# Designing a minibinder against a DUF427 domain-containing protein

The target was a DUF427 domain-containing protein from Hypocreales.

Target sequence: MSQSTDLAELASLLLKNGPRKVIPATRRVRVIYNRTVIVDSTKGSLVWEHDYYPFLYFPASEIQNCTLKNKQPVKGDGINRASVAELHVAADESRRIPAATTDRVVRFADDRSLGALTGLVRLEFKAMDQWLEEDVPIYVHPKDPAKRIEALPSSRTIEVRVDGTTVARAGFAVHLHEPRLPTRYYLPMGCLDQTVLRRSALVTKCPYKGDADYYDVVIGGVEYPNIVWYYRYPALECGALAGMACFYNEKVDILLDGVLLERPTR

Starting minibinder: GRRRFSPHGQDDEELFFDFVEARFWLLFKAEMGKLSVDEVRRRVRELLDEVEERSSHQMAAQFREVYEDAERELDELERERRRR

Backbone model:
Amino acid sequence: MSQSTDLAELASLLLKNGPRKVIPATRRVRVIYNRTVIVDSTKGSLVWEHDYYPFLYFPASEIQNCTLKNKQPVKGDGINRASVAELHVAADESRRIPAATTDRVVRFADDRSLGALTGLVRLEFKAMDQWLEEDVPIYVHPKDPAKRIEALPSSRTIEVRVDGTTVARAGFAVHLHEPRLPTRYYLPMGCLDQTVLRRSALVTKCPYKGDADYYDVVIGGVEYPNIVWYYRYPALECGALAGMACFYNEKVDILLDGVLLERPTR
Amino acid sequence: GRRRFSPHGQDDEELFFDFVEARFWLLFKAEMGKLSVDEVRRRVRELLDEVEERSSHQMAAQFREVYEDAERELDELERERRRR
Repeated sequence: MSQSTDLAELASLLLKNGPRKVIPATRRVRVIYNRTVIVDSTKGSLVWEHDYYPFLYFPASEIQNCTLKNKQPVKGDGINRASVAELHVAADESRRIPAATTDRVVRFADDRSLGALTGLVRLEFKAMDQWLEEDVPIYVHPKDPAKRIEALPSSRTIEVRVDGTTVARAGFAVHLHEPRLPTRYYLPMGCLDQTVLRRSALVTKCPYKGDADYYDVVIGGVEYPNIVWYYRYPALECGALAGMACFYNEKVDILLDGVLLERPTR
Repeated sequence: GRRRFSPHGQDDEELFFDFVEARFWLLFKAEMGKLSVDEVRRRVRELLDEVEERSSHQMAAQFREVYEDAERELDELERERRRR
């Protein structure tokens, strides 16, 4: 199974159907390839190729410290309107950096009929070594600026039960609302029964919340793996989660103000 | 079943990215007639099963939403072809 996008087909699809949405990125973006800053620009565009998250595209003039060579033309309406391109960063002997090349680049022609794609260059996210928005590293893909996470402090009481056993009780929680996710309930770490927790080696990463560390719960020799998580260093917009832990509400019982909540489906 | 994972970098968002991209391309191939709708349904379901086995479950609802979106898109494609 190919894990790489066919860039000629991607370009062809975009020429045929257009992007779903394009907006200015309105932030400084740096892209690093082969220890070389090849983009340092405030003129990028966020381009939705599908509905779930955007990608960053740049005017060709914003690609620096490298050379681009068109390798495979892509036609729209019978005319070459894009190309798959090769990006080359020359060796820098004074810094002992060898040359590097990637073919994970699409260039769109400087043709006004292409609308918002006119003259843009797509650098495949995973083919670059580092991406920064302002001074913050970004991972996996650019954030959707319209995605809204709401972290709401709440004095409604929370009790958490695992297989009938109370493992946490709190008079305060942060209710986290995220698009397309069930509400998550974050409790102060001190409100968890520490005697049933075991640290897990699992770490998961989220560009919106940060890196999560996990606990297993063990009750009477029965192990419930990875059902508690917390963010040691939550992302800035999720700062209210600092010092808080969350149980996987699909797998536990949660009582909110004494009322047992229906578990989220799946 | 206990999930398999890397001690230092299992990345549910990378699984989500891989799933979204793979299913997007499968649907495009169905649209272009390079694969049948039935073949694409089977492959998208296989992708869902794989990511549900490998993920930490925090993102299960997101994987399911993407899967259900794909099913609706394939249903619409079948309807359009019946009209032609």

All structures were predicted, and every change in binding was a computational model's judgment of those structures rather than a measurement.

## E21Q/Q58E/Q62R

In the binder's first helix, E21 hydrogen-bonded to target H50 and Y53. In its third helix, Q58 contacted target R184, Y214, W229 and Y248, while Q62 lay against target L181. Swapping all three gave a variant that ranked lower than the start.

The binder shifted, Q21 only grazed the target, and E58 and R62 found no stable partners. Lost hydrogen bonds probably contributed, though no single swap could be blamed.

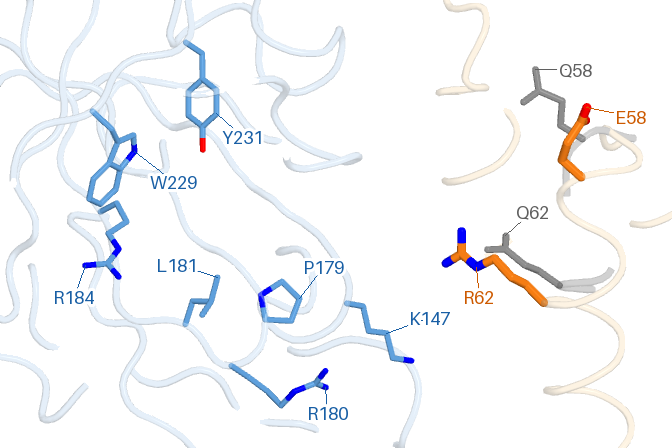
Q58E and Q62R near target R180, L181, R184 and W229, with old side chains in gray, new ones in orange and target residues in blue. Throughout, dashed lines are the polar contacts of just the one model drawn; only those that persist from model to model count as bonds in the text.

## V20M/A61W

Binder V20, in helix 1, nestled against target H50, Y52 and Y53, while A61 in helix 3 brushed target R180, L181 and P182. With both enlarged, predicted affinity fell sharply.

The model could not place the binder reliably. Methionine may have crowded the aromatic cluster, or tryptophan may have lacked room.

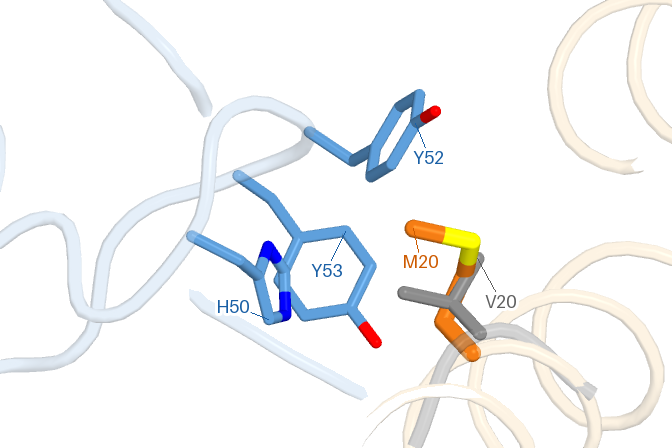
V20M beside target H50, Y52 and Y53, with the variant superimposed on the earlier pose.

## E21M

This swap replaced only the binder glutamate that hydrogen-bonded to target H50 and Y53. The variant was predicted to bind more weakly.

No dependable pose emerged. Methionine has similar reach but no carboxylate, so the position probably needed more than a side chain that filled the space.

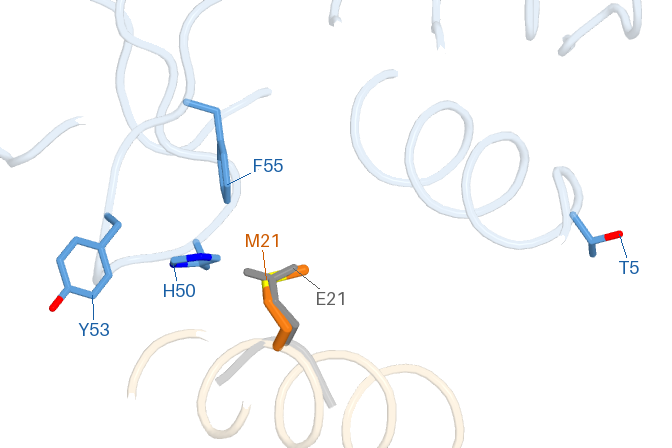
E21M with target T5, H50, Y53 and F55.

## E21A

Alanine cut the same binder side chain, the partner of target H50 and Y53, back to a methyl group. The modelled interface deteriorated.

A21 made only glancing contact with target Y53. Binder E14 gained a salt bridge to target K126, apparently too little to repay the missing hydrogen bonds.

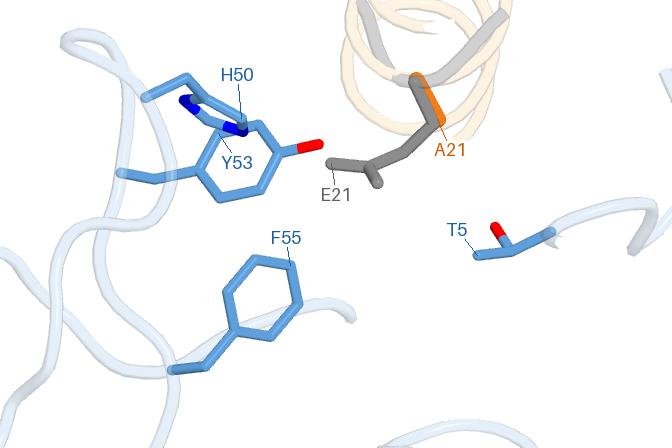
E21A near target T5, H50, Y53 and F55.

## F5Y

F5, in the binder's opening loop, rested on target A201 and L202. Adding a hydroxyl to its ring was predicted to be harmless but brought no gain, so the start remained the working design.

Y5 held no lasting contact, which suggested that this loop's packing contributed little.

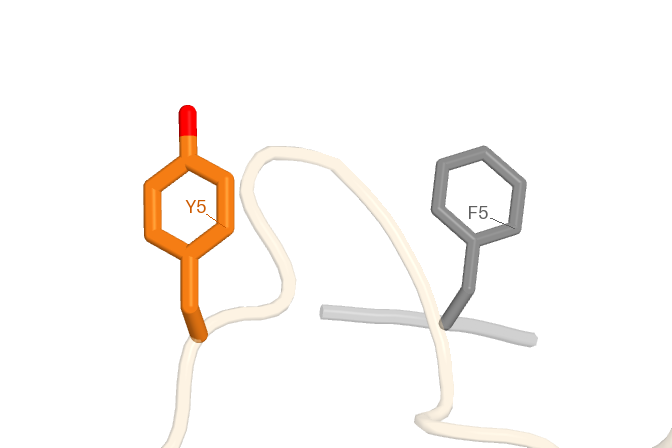
F5Y, with the old binder overlaid on the new pose and no target residue near enough to draw.

## E21T

Threonine put a short, polar side chain where binder E21 had reached target H50 and Y53. This variant ranked lower.

T21 merely skimmed target T5 and Y53. Polarity alone seemed insufficient, and the hydrogen bonds probably depended on both glutamate's length and its charged tip.

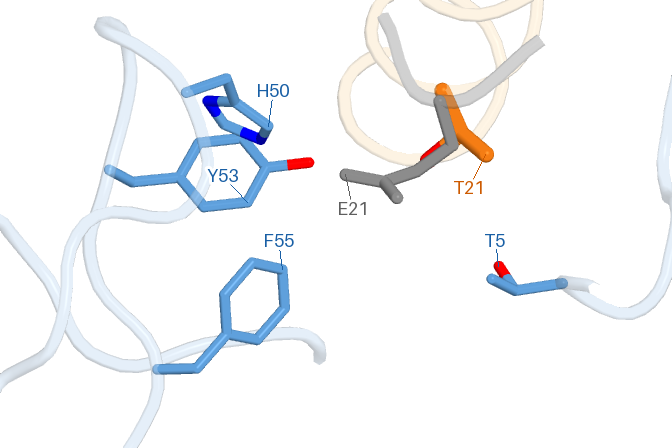
E21T alongside target T5, H50, Y53 and F55.

## V20L/Q58I

Leucine lengthened binder V20, which sat against target H50, Y52 and Y53. Isoleucine replaced binder Q58, which hydrogen-bonded to target R184, Y214 and Y248, partly through backbone atoms. The pair was predicted to be very harmful.

The binder's placement became uncertain. As with V20M, crowding at position 20 was plausible, but neither variant tested that position alone.

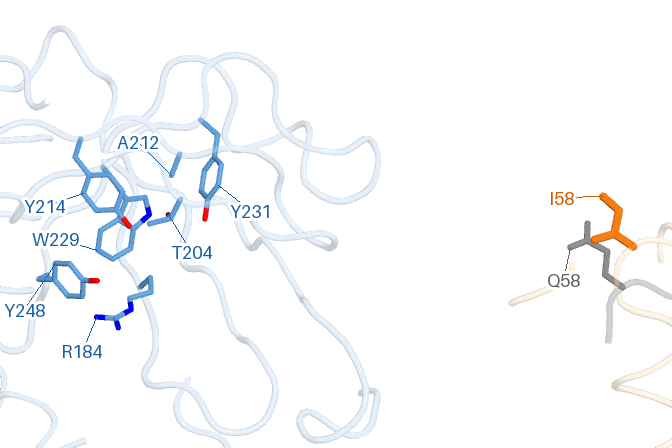
Q58I among target R184, Y214, W229 and Y248.

## D11S/E21Q/H57P

Binder loop residue D11 touched target K205, E21 bonded to target H50 and Y53, and H57 in helix 3 met target Y248 and K251. Predicted affinity fell when all three were swapped.

There was no trustworthy pose to interpret. The loss fitted the other E21 replacements, although serine or the helix-straining proline could also have contributed.

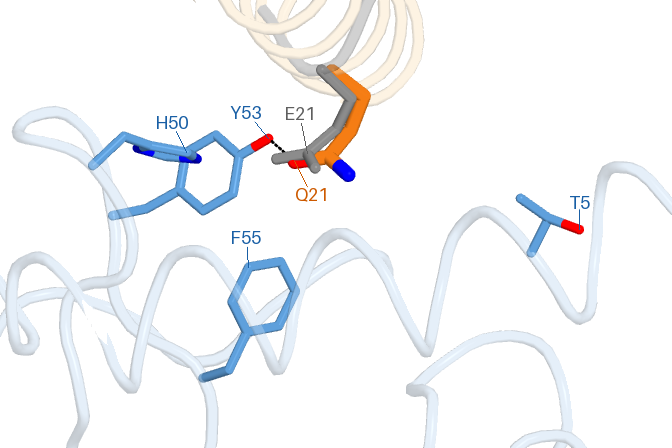
E21Q with target T5, H50, Y53 and F55.

## W25A

The large ring of W25, in binder helix 1, lay against target T5, E9 and L10. With alanine in its place, the modelled interface improved, and this variant became the working design.

A25 made no persistent contact itself. However, binder K29 gained a salt bridge to target E9, and binder F24 traded target L13 for Y52. The tryptophan may have kept its neighbours from settling favorably, despite making contacts of its own.

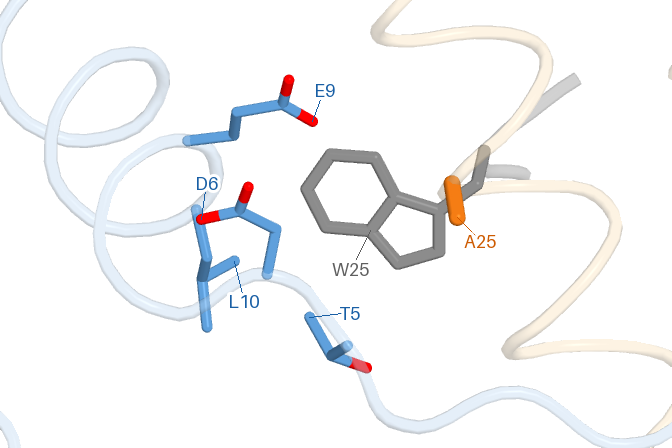
W25A facing target T5, D6, E9 and L10.

## M32L/Q58E/E65R

M32, in binder helix 1, had no regular partner. In helix 3, Q58 now contacted target Y214, W229 and Y231, and E65 formed a salt bridge with target R180. The triple variant was predicted to bind more tightly, and all three swaps were carried forward.

In a shifted pose, L32 lay against target E9 and L13, and binder E31 also reached L13, while E58 and R65 were disengaged. Added packing along the target's N-terminal helix may have outweighed the lost helix 3 contacts, but the swaps' individual effects were unresolved.

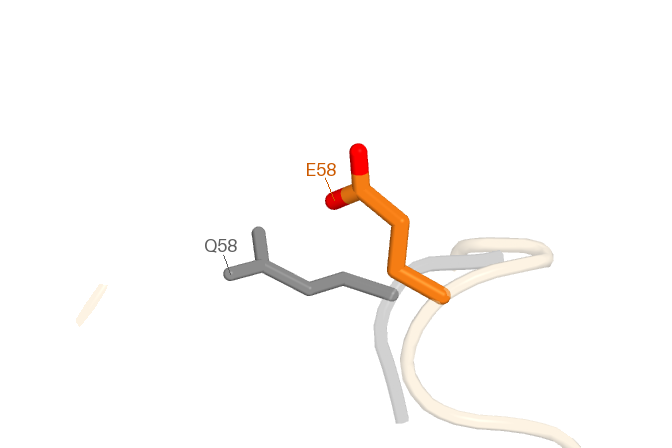
Q58E, with the old binder superimposed on the new pose and no target residue within drawing distance.

## F28I/R64E

F28, in binder helix 1, touched target T5, E9, L10 and L13, whereas R64 in helix 3 had no stable contact. The variant ranked higher and became the working design.

The pose moved again. I28 retained target E9, L10 and L13, and binder F24 gained L10 and L13 while leaving Y52. A smaller residue at 28 may have let both side chains share the leucine patch. E64 found no partner, though an effect of its reversed charge could not be excluded.

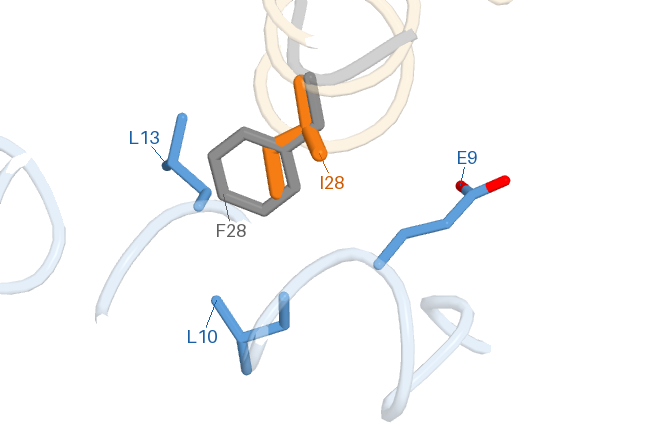
F28I against target E9, L10 and L13, with the old binder overlaid on the new pose.

## R3W/L15M/K34E

Binder loop residue R3 had no settled contact, L15 in helix 1 grazed target M1, and loop residue K34 formed a salt bridge with target E9. Predicted affinity was about unchanged by the swaps, which were not kept.

Neither W3 nor M15 engaged the target consistently, and E34 put a negative charge beside target E9. The contacts did not explain why that likely repulsion was tolerated.

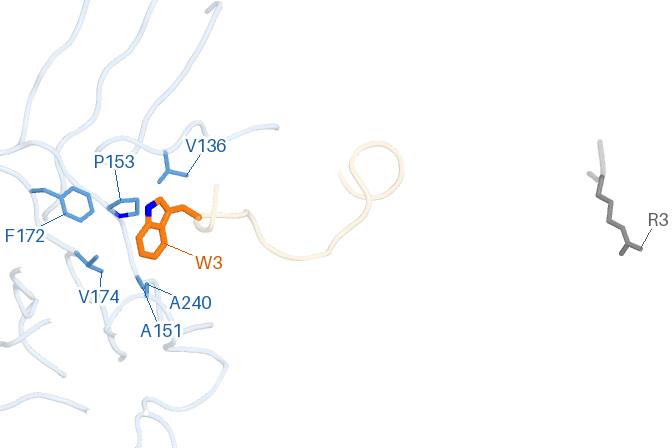
R3W with target V136, P153, F172 and V174, the old binder laid over the new pose.

## L32M/E58Q/R65E

These swaps restored three starting residues. Binder L32 had been resting on target E9 and S12, E58 had brushed target R184 and E250, and R65 had grazed target Y52. The variant ranked about level with the working design, which was retained.

As the pose shifted, M32 met target S12 and L13, Q58 met target Y248, and E65 regained its bridge to target R180. Meanwhile, binder E31 lost hydrogen bonds to target K16 and N17, and binder E73 lost a bridge to target R20. These changes may have cancelled, and the trio's earlier benefit apparently depended on the surrounding sequence.

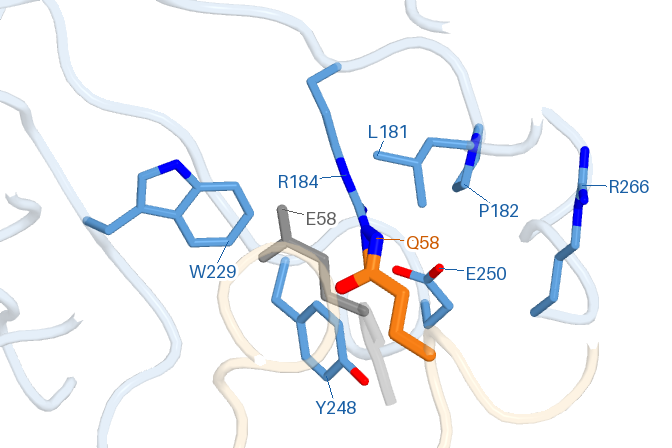
E58Q near target R184, W229, Y248 and E250.

## D11Y

Binder loop residue D11 now lay against target T204. Swapping it for tyrosine left the modelled interface about as good as before, and the swap was not adopted.

Y11 reached target L181, binder D12 took over the T204 contact, and binder E13 hydrogen-bonded to target H141. This region seemed able to rearrange with little net effect.

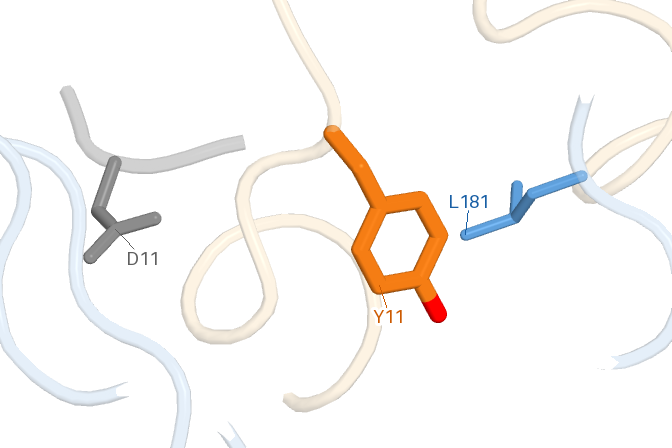
D11Y beside target L181, with the old binder superimposed on the new pose.

## D18E/H57P

D18, in binder helix 1, formed a salt bridge with target K126, while binder H57 only skimmed target R266. Together the swaps were predicted to be harmless, and the working design stayed as it was.

E18 touched target M1 instead of K126, P57 had no lasting partner, and binder R23 gained a hydrogen bond to target Y52. The salt bridge appeared dispensable here, and proline was perhaps tolerated because it sat at the start of helix 3.

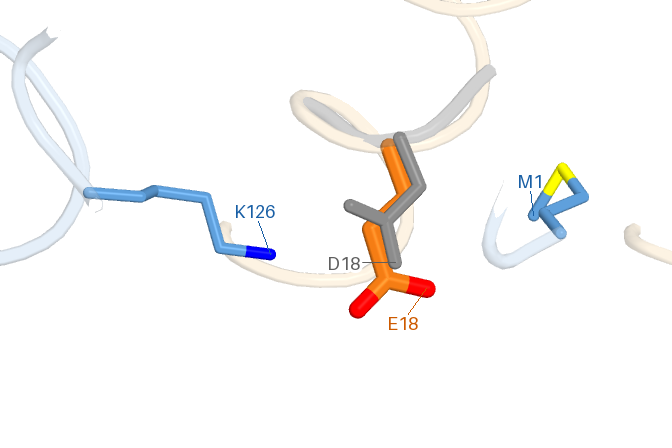
D18E with target M1 and K126.

## The final design

The best design carried W25A/F28I/M32L/Q58E/R64E/E65R. It ranked far higher than the start, and its interface was predicted with confidence.

Final sequence: GRRRFSPHGQDDEELFFDFVEARFALLIKAELGKLSVDEVRRRVRELLDEVEERSSHEMAAQFERVYEDAERELDELERERRRR

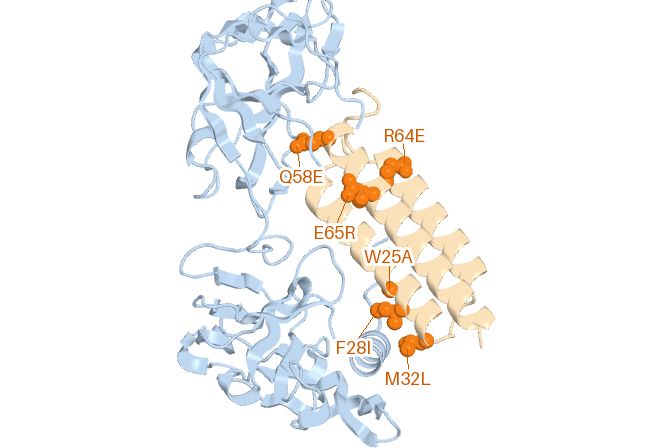
The whole final complex, with the target in pale blue, the binder in pale orange and side chains that differ from the start as orange spheres.

## What the predictions favored

The predictions favored an interface carried mainly by binder helix 1. Its hydrophobic F16, F17 and V20 covered the target's aromatic patch of H50, Y52, Y53 and F55, while E21 supplied hydrogen bonds to H50 and Y53. Glutamate at 21 was the best-supported preference, since every variant replacing it ranked lower. Compact valine looked safest at 20, although larger residues were tried only alongside other swaps.

Along the target's N-terminal helix, the favored binder had a small residue at 25, with aromatic F24 and aliphatic I28 against target L10 and L13. Leucine or methionine appeared acceptable at 32. Binder K29, E31 and E73 offered complementary charges to target E9, K16 and R20, respectively, though none was tested directly.

Swaps in the opening loop gained nothing, and the original contacts of binder positions 58 and 65 could be given up. The changes to avoid were replacing E21, restoring tryptophan's bulk at 25 and, less certainly, enlarging V20.